# Reshaping a nanobody against a DUF3052 domain-containing protein

A histidine in a surface loop marks this site on the DUF3052 domain-containing protein of a Candidatus Saccharibacteria bacterium. It offers a ring to pack against and a backbone for hydrogen bonds, with hydrophobic side chains and a charged helix nearby.

Target sequence: MARYSDKSLVNKLGLKTDMTSMFLHAPDEYYEALGIPVQLSDVKQYEFMHAFFTDKSRMAKEAPILVRNLADKGMLWISWPKKSAQKIVPSDITEQDLRDIFLPLGVVDIKVCAVTDVWSGLKFTWRKK

Starting binder, a 126-residue nanobody: QVQLVESGGGLVQAGGSLRLSCAASGRSILFLRVGWFRQAQGKEREFVATIDGLSGDTYYTNSVKGRFTISRDDATNTVYLQMNSLKPEDTAIYYCAARPLLTGKVSFAPKAFDYWGQGTQVTVSS

Backbone model:
């Protein structure tokens, strides 16, 4: 099928308007594709977080802070440039780098998707006990 | 939403030091870019230094490199500007400013910052 509503970025990400949310380092096209006004919540634990990275060293440095601020049943989306977009947005990040950095912090990846034509996303949640 | 309160300004002789503080409330500085700007009499407000709250990365205008150091203390939600080897040219009102880390773009223009303190006077006598 051509375009349908489950292709909307909001639906792909599972973002709902009543979630406490934090958005970090995102490209302008991400906010355009969301198609809704972004509101930043002022809380210590977020139900929805989405951060964008191009540099592995920076991602490793920030990851503990992101996970520490993830709510008990929250969603943490991490995005990095697609391989096909390396000429547009150079990056040293691979999908495995996300796992190597985030899994030791107590989260697990549960979904991958294209976020935009340029950016991939990997969804993390807290590991069940 | 975010309130910024500067302190630590004053009168100092050339060659002296001051430490400015910017106490933030309403939001953790971990999710902000926090910076210092200054405005001398009759001049436009100019960028001095910034710190990224998440990464800790710092940037400085060329005229203060090696003399000024920006730092943060997450426990007190405070950003500092240590100013050493002060010169009469450093005389200005110093403003703390902050913006959310929403975009991957880095800008040091005053218009890129959403929150501003009221300023603290630094006067360097010869």
């Amino acid at each position: 099928m051509a375009r349908y509503s489950d292709k909307s970025l909001v639906n792909k990400l599972g973002l709902k308007t009543d979630m406490t949310s934090m958005f970090l380092h995102a490209p302008d096209e991400y906010y355009e594709a969301l198609g809704i006004p972004v509101q930043l919540s002022d809380v210590k634990q977020y139900e929805f977080m989405h951060a964008f990275f191009t540099d592995k060293s920076r991602m490793a440095k920030e990851a503990p802070i992101l996970v520490r601020n993830l709510a008990d049943k929250g969603m943490l989306w991490i995005s990095w440039p697609k391989k096909s977009a390396q000429k547009i947005v150079p990056s040293d990040i691979t999908e495995q780098d996300l796992r190597d950095i985030f899994l030791p912090l107590g989260v697990v990846d549960i979904k991958v998707c294209a976020v935009t034509d340029v950016w991939s996303g990997l969804k993390f949640t807290w590991r069940k006990k | 939403q975010v309130q910024l309160v500067e302190s630590g300004g004053g009168l100092v002789q050339a060659g002296g030091s001051l430490r400015l503080s910017c106490a933030a409330s309403g939001r953790s500085i971990l999710f902000l870019r926090v910076g210092w700007f200054r405005q001398a009499q009759g001049k436009e407000r100019e960028f001095v230094a910034t710190i990224d709250g998440l990464s800790g990365d710092t940037y400085y205008t060329n005229s203060v490199k090696g003399r000024f150091t920006i730092s943060r203390d997450d426990a007190t939600n405070t950003v500092y500007l240590q100013m050493n080897s002060l010169k009469p040219e450093d005389t200005a009102i110093y403003y703390c400013a902050a913006r959310p880390l929403l975009t991957g773009k880095v800008s040091f223009a005053p218009k890129a910052f959403d929150y501003w303190g009221q300023g603290t006077q630094v006067t360097v006598s010869s």

Residues are numbered sequentially along each chain, not by an antibody scheme. Every structure and binding effect here is computed rather than measured.

In the starting binder, CDR3 forms backbone hydrogen bonds with that histidine, target His25, and its neighbor Ala26. CDR1 sets Phe31 against target Met22, Leu24, Tyr46 and Asn69. CDR2 rests Leu54 on the helix, while its Asp52 and Asp57 form salt bridges with target Arg58 and Lys61, respectively. Each mutant is built from, and compared with, the best design so far, called the template.

## S55Y, L102F and G104N

With S55Y, L102F and G104N, predicted affinity for the target worsens greatly. In the template, Ser55 lies against target Glu62, Leu102 nestles among target Phe23, Tyr31 and Leu40, and Gly104 grazes the histidine loop. All three replacements add bulk, so crowding is plausible, but the mutant has no reliable pose to confirm it. The template stays.

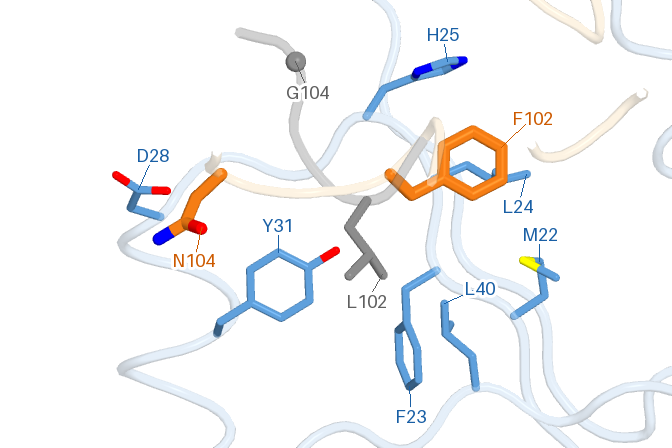
L102F and G104N overlaid on the earlier pose near target Phe23, His25 and Tyr31, with old side chains gray, new ones orange and target residues blue. Each close-up shows one of several predicted models, with close polar atoms joined by dashes; the description keeps to bonds found in a majority of the models.

## L102M

The binder with only L102M should bind far less avidly than the template. Besides its side-chain packing, binder Leu102 makes hydrogen bonds through its backbone to target His25, Ala26 and Tyr31. Methionine is also hydrophobic but more flexible, and may anchor this version of CDR3 poorly. Its contacts cannot be assigned with confidence, and leucine remains.

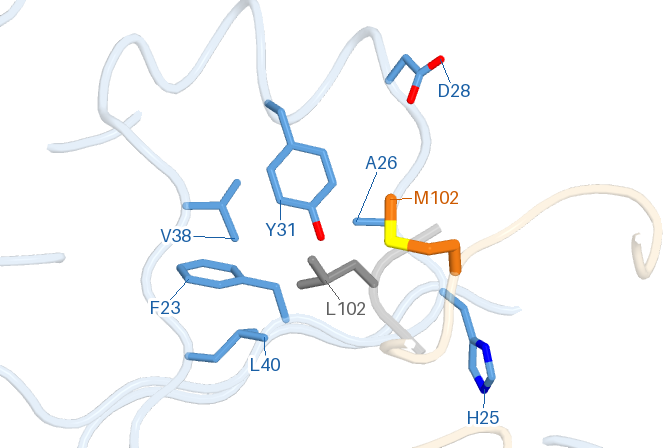
L102M among target Phe23, Tyr31, Val38 and Leu40.

## L30I, F31M and D57T

Taken as a whole, the L30I, F31M and D57T mutant may well bind much less tightly, by prediction. It reshapes binder Leu30, which touches target Ile65, removes the ring of binder Phe31, and takes away the charge paired with target Lys61. No dependable complex emerges, and any of these changes could be responsible. None is kept.

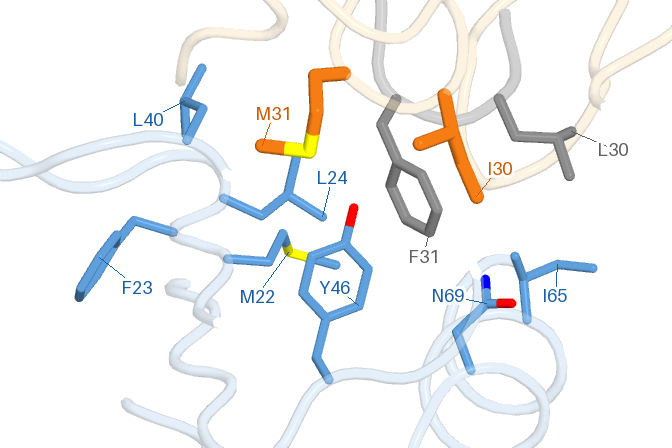
F31M and L30I near target Met22, Leu24, Tyr46 and Ile65.

## R27M

I'd call R27M a predicted winner for binding. Arg27 in CDR1 leans on target Leu40, whereas methionine reaches both Leu40 and Met22. Binder Phe31 also gains contact with target Met49. An uncharged, greasy side chain probably suits this hydrophobic patch better than one with a charged tip. This mutant becomes the template.

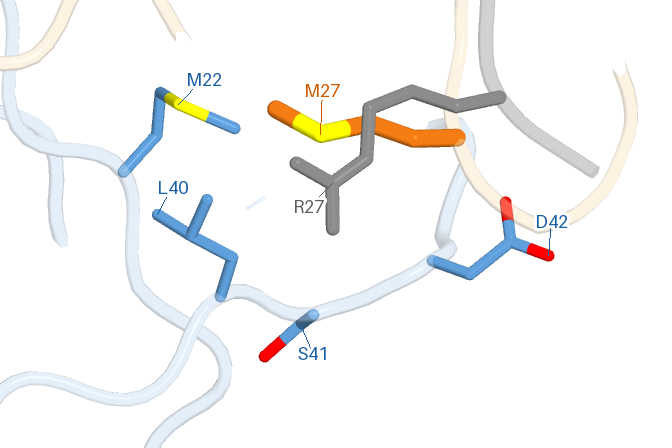
R27M beside target Met22 and Leu40.

## S28T, D52E and L101K

Once S28T, D52E and L101K are made, the binder is expected to grip far more loosely. In the template, Ser28 skims target Asp42, Asp52 pairs with target Arg58, and Leu101 holds target His25 through packing and a backbone hydrogen bond. Lysine may be a poor partner for that ring, though the mutant's placement is uncertain and no replacement is isolated. All are dropped.

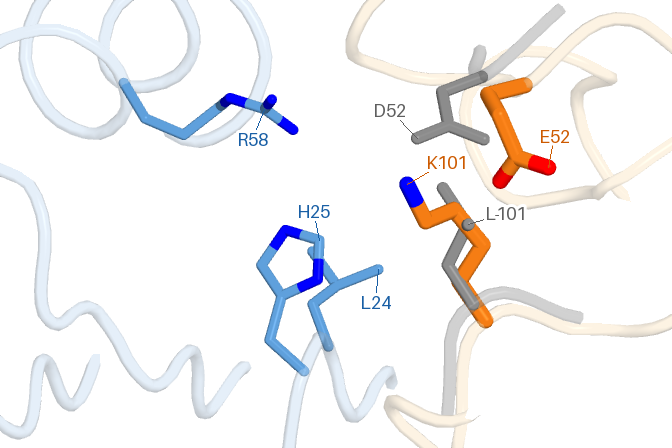
L101K and D52E with target Leu24, His25 and Arg58.

## D52E, P100L and L102M

Together, D52E, P100L and L102M are predicted to favor complex formation. Binder Glu52 preserves the salt bridge with target Arg58, and Leu100 takes over proline's contact with target Leu40. Binder Met102 keeps the backbone hydrogen bonds, while its packing shifts from target Phe23 and Leu40 to Tyr31, Val38 and Leu40. Binder Ser55 loses a hydrogen bond to target Arg58.

L102M alone fares badly in the starting design, so context evidently matters. Perhaps removing the rigid proline lets CDR3 accommodate methionine, but no single replacement can take the credit. All three enter the template.

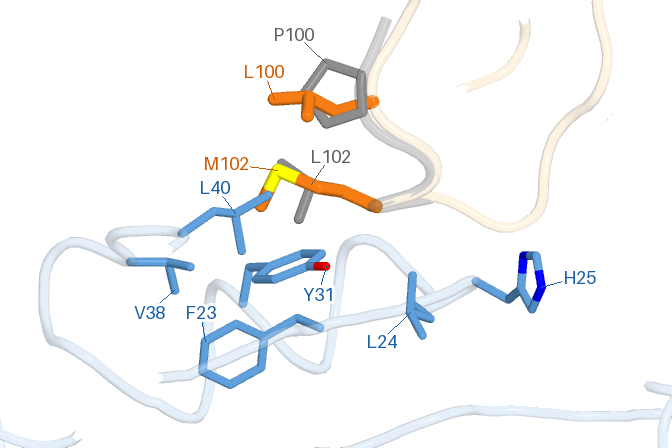
L102M and P100L against target Tyr31, Val38 and Leu40.

## F31L, E52S and G104S

With F31L, E52S and G104S, computed affinity falls sharply. Binder Phe31 spans target Met22, Leu24, Tyr46, Met49 and Asn69, a surface leucine probably cannot cover as well. Serine at binder position 52 also lacks the charge to pair with target Arg58. These remain inferences, since no convincing pose results, and the template stands.

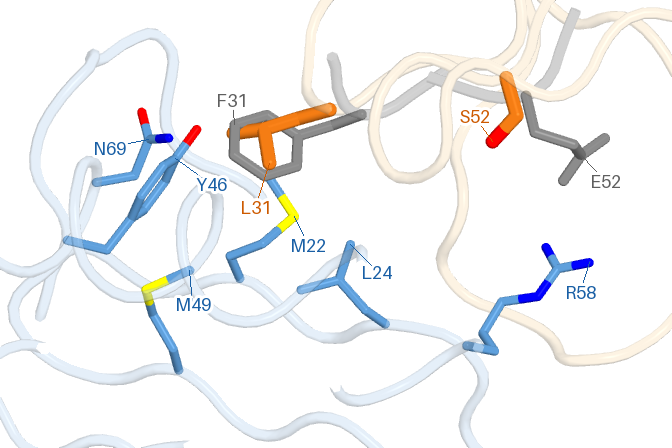
F31L and E52S near target Met22, Tyr46, Met49 and Arg58.

## L54D, S55R and L101F

The binder with L54D, S55R and L101F should bind much less avidly. The template's Leu54 contacts target Leu24, Glu62, Ile65 and Leu66, so aspartate would put a negative charge among hydrophobic groups and beside another acid. The larger side chains at binder positions 55 and 101 might also crowd target Glu62 and His25. The new geometry is unresolved, and the mutant is discarded.

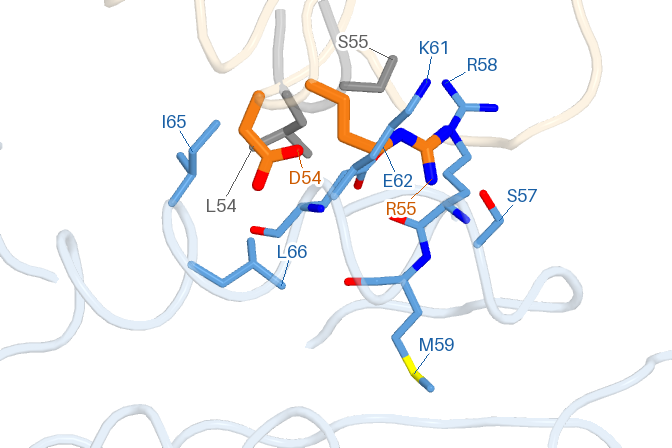
L54D and S55R overlaid on the earlier pose by target Arg58, Glu62 and Ile65.

## G104P

Taken alone, G104P may well bind more tightly than the template, the prediction suggests. Gly104 in CDR3 only brushes target His25 and Ala26, whereas proline settles against His25. Its ring supplies nonpolar surface and restricts the backbone, which may reduce the cost of ordering the loop on binding. The replacement is carried forward.

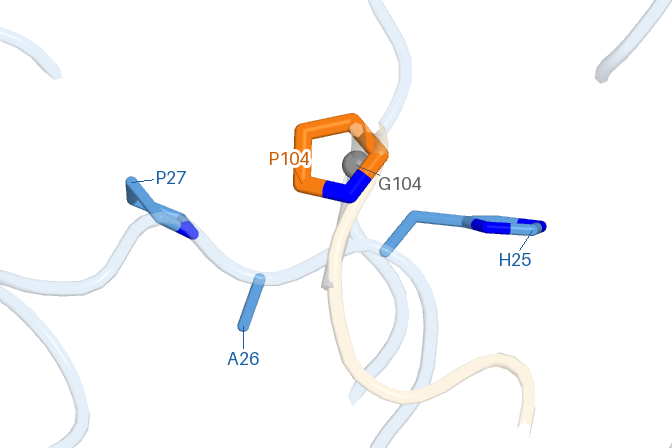
G104P beside target His25, Ala26 and Pro27.

## G26A, G53N and S55Q

I'd call G26A, G53N and S55Q a heavy loser for predicted binding. Binder Ala26 makes firmer contact with target Asp42, while Asn53 finds no steady partner. Binder Gln55 goes beyond serine's light touch, adding hydrogen bonds with target Arg58, Lys61 and Glu62. However, binder Glu52 loses target Arg58 and sits near the like-charged Glu62, and binder Asp57 switches from target Lys61 to Arg58. Losing the Glu52 salt bridge may outweigh the additions. The template is unchanged.

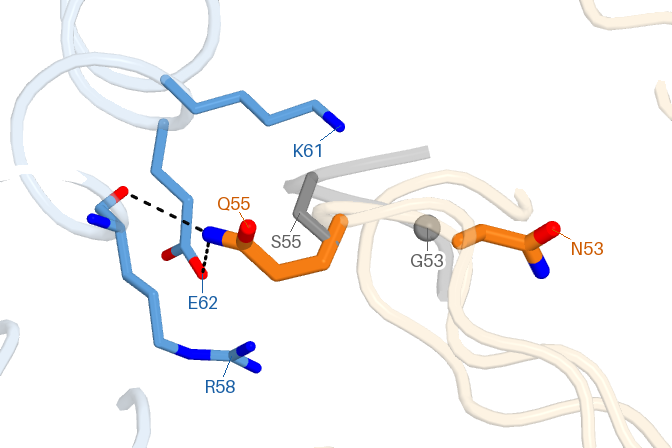
S55Q and G53N with target Arg58, Lys61 and Glu62.

## F31L, L54P and D57N

Once F31L, L54P and D57N are made, the modelled grip is far looser. The binder gives up its aromatic ring at position 31, the leucine lying against target Leu24 and Ile65, and the charge facing target Lys61. Proline could also distort CDR2. Without a trustworthy pose, the cause stays open, and nothing is retained.

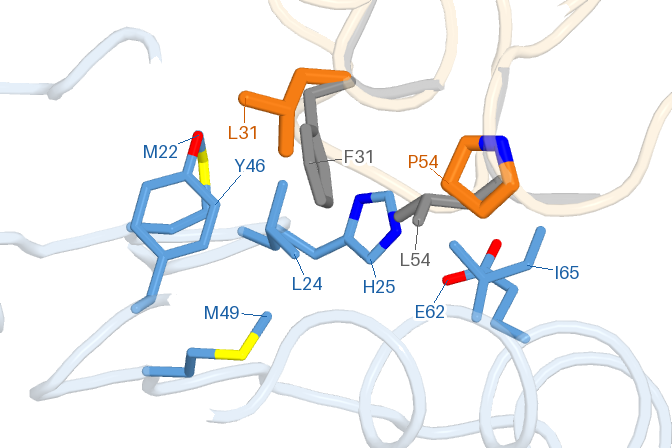
F31L and L54P overlaid on the earlier pose near target Leu24, Tyr46 and Ile65.

## G26Y, L54V and L101F

G26Y, L54V and L101F are predicted to strongly disfavor complex formation. Valine shortens the binder's reach toward target Leu24 and Ile65, while aromatic rings replace the glycine near target Asp42 and the leucine on target His25. A gap in one place and crowding in another could explain why no clear binding mode appears. The template holds.

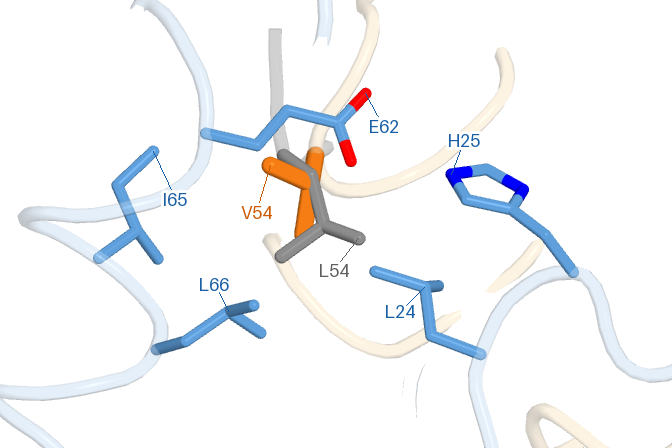
L54V among target Leu24, Glu62, Ile65 and Leu66.

## G26H, E52Q and T103L

With G26H, E52Q and T103L, predicted affinity drops steeply. Binder His26 presses on target Asp42, and Leu103 only grazes target Tyr31, losing threonine's other faint contacts. Binder Gln52 resembles glutamate in size but is neutral, so its salt bridge with target Arg58 disappears. Binder Asp57 picks up that arginine, apparently without making up the loss. The mutant is set aside.

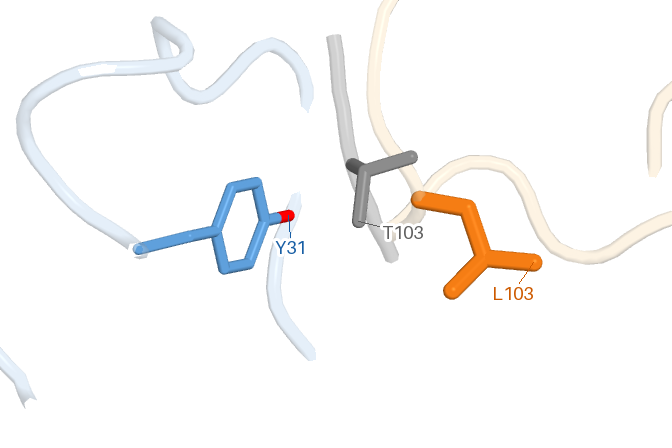
T103L near target Tyr31, with the old binder overlaid on the new pose.

## F31M, L101M and T103N

The binder with F31M, L101M and T103N should bind far less avidly. Flexible methionines replace two well-packed binder residues, Phe31 on the hydrophobic patch and Leu101 on target His25, while binder Thr103 has only glancing contacts to lose. Shape may matter as much as hydrophobicity, although the mutant cannot be placed reliably. The template remains.

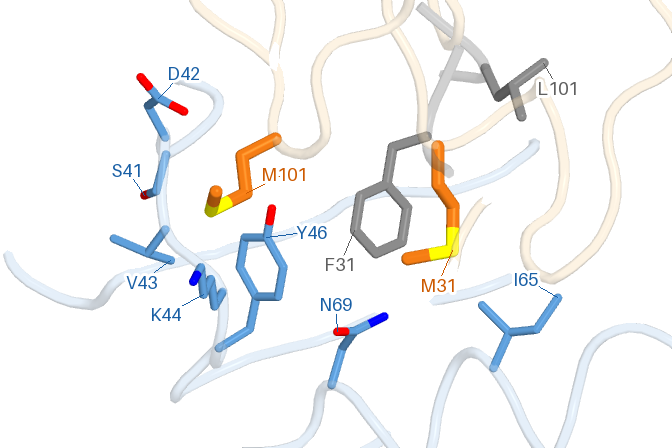
F31M and L101M, with target Asp42, Tyr46, Ile65 and Asn69.

## L54I, S55G and D57G

Taken together, L54I, S55G and D57G may well leave binding much weaker, according to the prediction. Isoleucine moves the branch point of the side chain facing target Leu24 and Ile65. The two glycines may slacken CDR2, and one removes the acid paired with target Lys61. No well-defined complex is available to test these ideas, and the replacements are dropped.

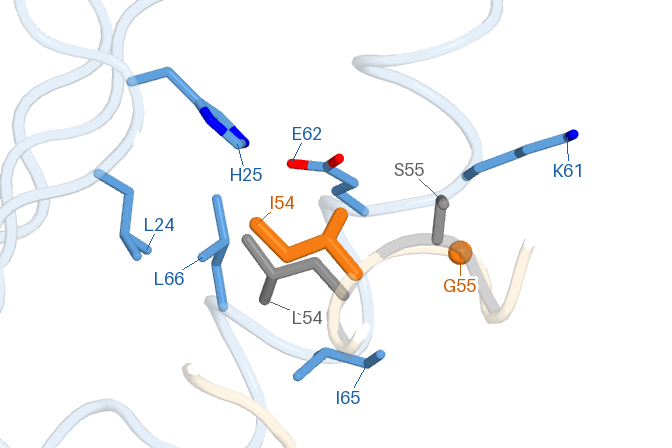
L54I and S55G overlaid on the earlier pose beside target Leu24, Lys61, Glu62 and Ile65.

## M27R

I'd call the reversion M27R a predicted loser for binding. Arginine still touches target Leu40 and adds hydrogen bonds to the backbone of Leu40 and Ser41, but it gives up target Met22. As with the forward replacement, hydrophobic coverage seems worth more here than polar contacts. The template keeps Met27.

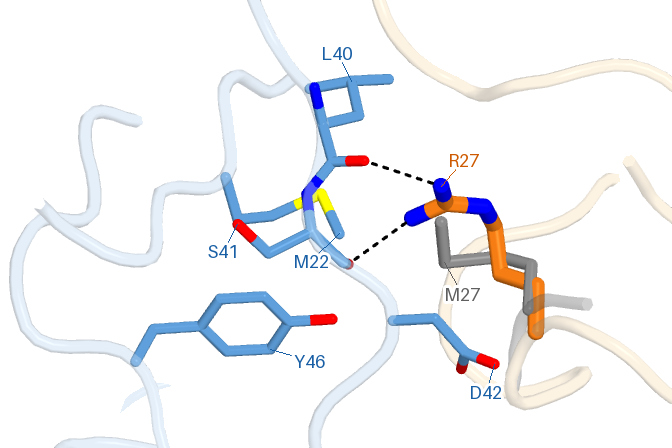
M27R near target Met22, Leu40 and Ser41.

## S28D, L54M and S55A

Once S28D, L54M and S55A are made, the binder is expected to grip about as tightly as the template. Binder positions 28 and 55 remain marginal contacts. Binder Met54 keeps target Glu62 and Ile65, trading Leu24 and His25 for Leu66. Binder Asp57 moves from target Lys61 to Arg58, and binder Glu52 nears target Glu62 without losing its own salt bridge. The changes appear to balance, and the template stays.

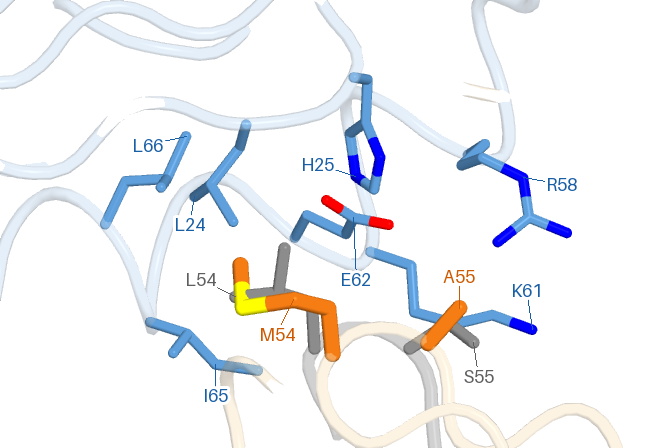
L54M and S55A by target Arg58, Glu62, Ile65 and Leu66.

## The best design and what the target wants

The best design carries R27M, D52E, P100L, L102M and G104P. It is predicted to bind far better than the starting nanobody, and its interface is modelled with confidence.

Final sequence: QVQLVESGGGLVQAGGSLRLSCAASGMSILFLRVGWFRQAQGKEREFVATIEGLSGDTYYTNSVKGRFTISRDDATNTVYLQMNSLKPEDTAIYYCAARLLMTPKVSFAPKAFDYWGQGTQVTVSS

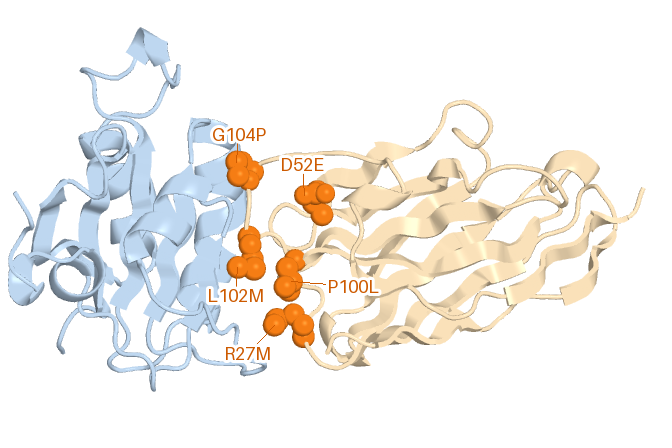
The whole final complex, with the target pale blue, the binder pale orange and side chains that differ from the start as orange spheres.

In CDR1, the predictions favor hydrophobic coverage: methionine at position 27 over target Met22 and Leu40, leucine at 30 on target Ile65, and phenylalanine at 31. Every mutant lacking that ring fares badly, though each also carries other replacements.

In CDR2, they favor an acid at position 52 paired with target Arg58, and a hydrophobic side chain at 54, such as leucine or methionine. Binder Asp57 pairs with target Lys61, but it can change partners in a mutant with no net predicted cost.

In CDR3, they favor backbone hydrogen bonds from positions 101 and 102 to the histidine loop, with binder Leu101 and Pro104 against target His25. Binder Met102 is supported only alongside Leu100 and Glu52, in a template that already has Met27.

The predictions argue against arginine at binder position 27 and, less directly, against neutralizing 52, replacing Leu101, or putting a charged, shorter or beta-branched residue at 54. Extra hydrogen bonds seem a poor trade when they come at the cost of hydrophobic packing or the salt bridge from position 52.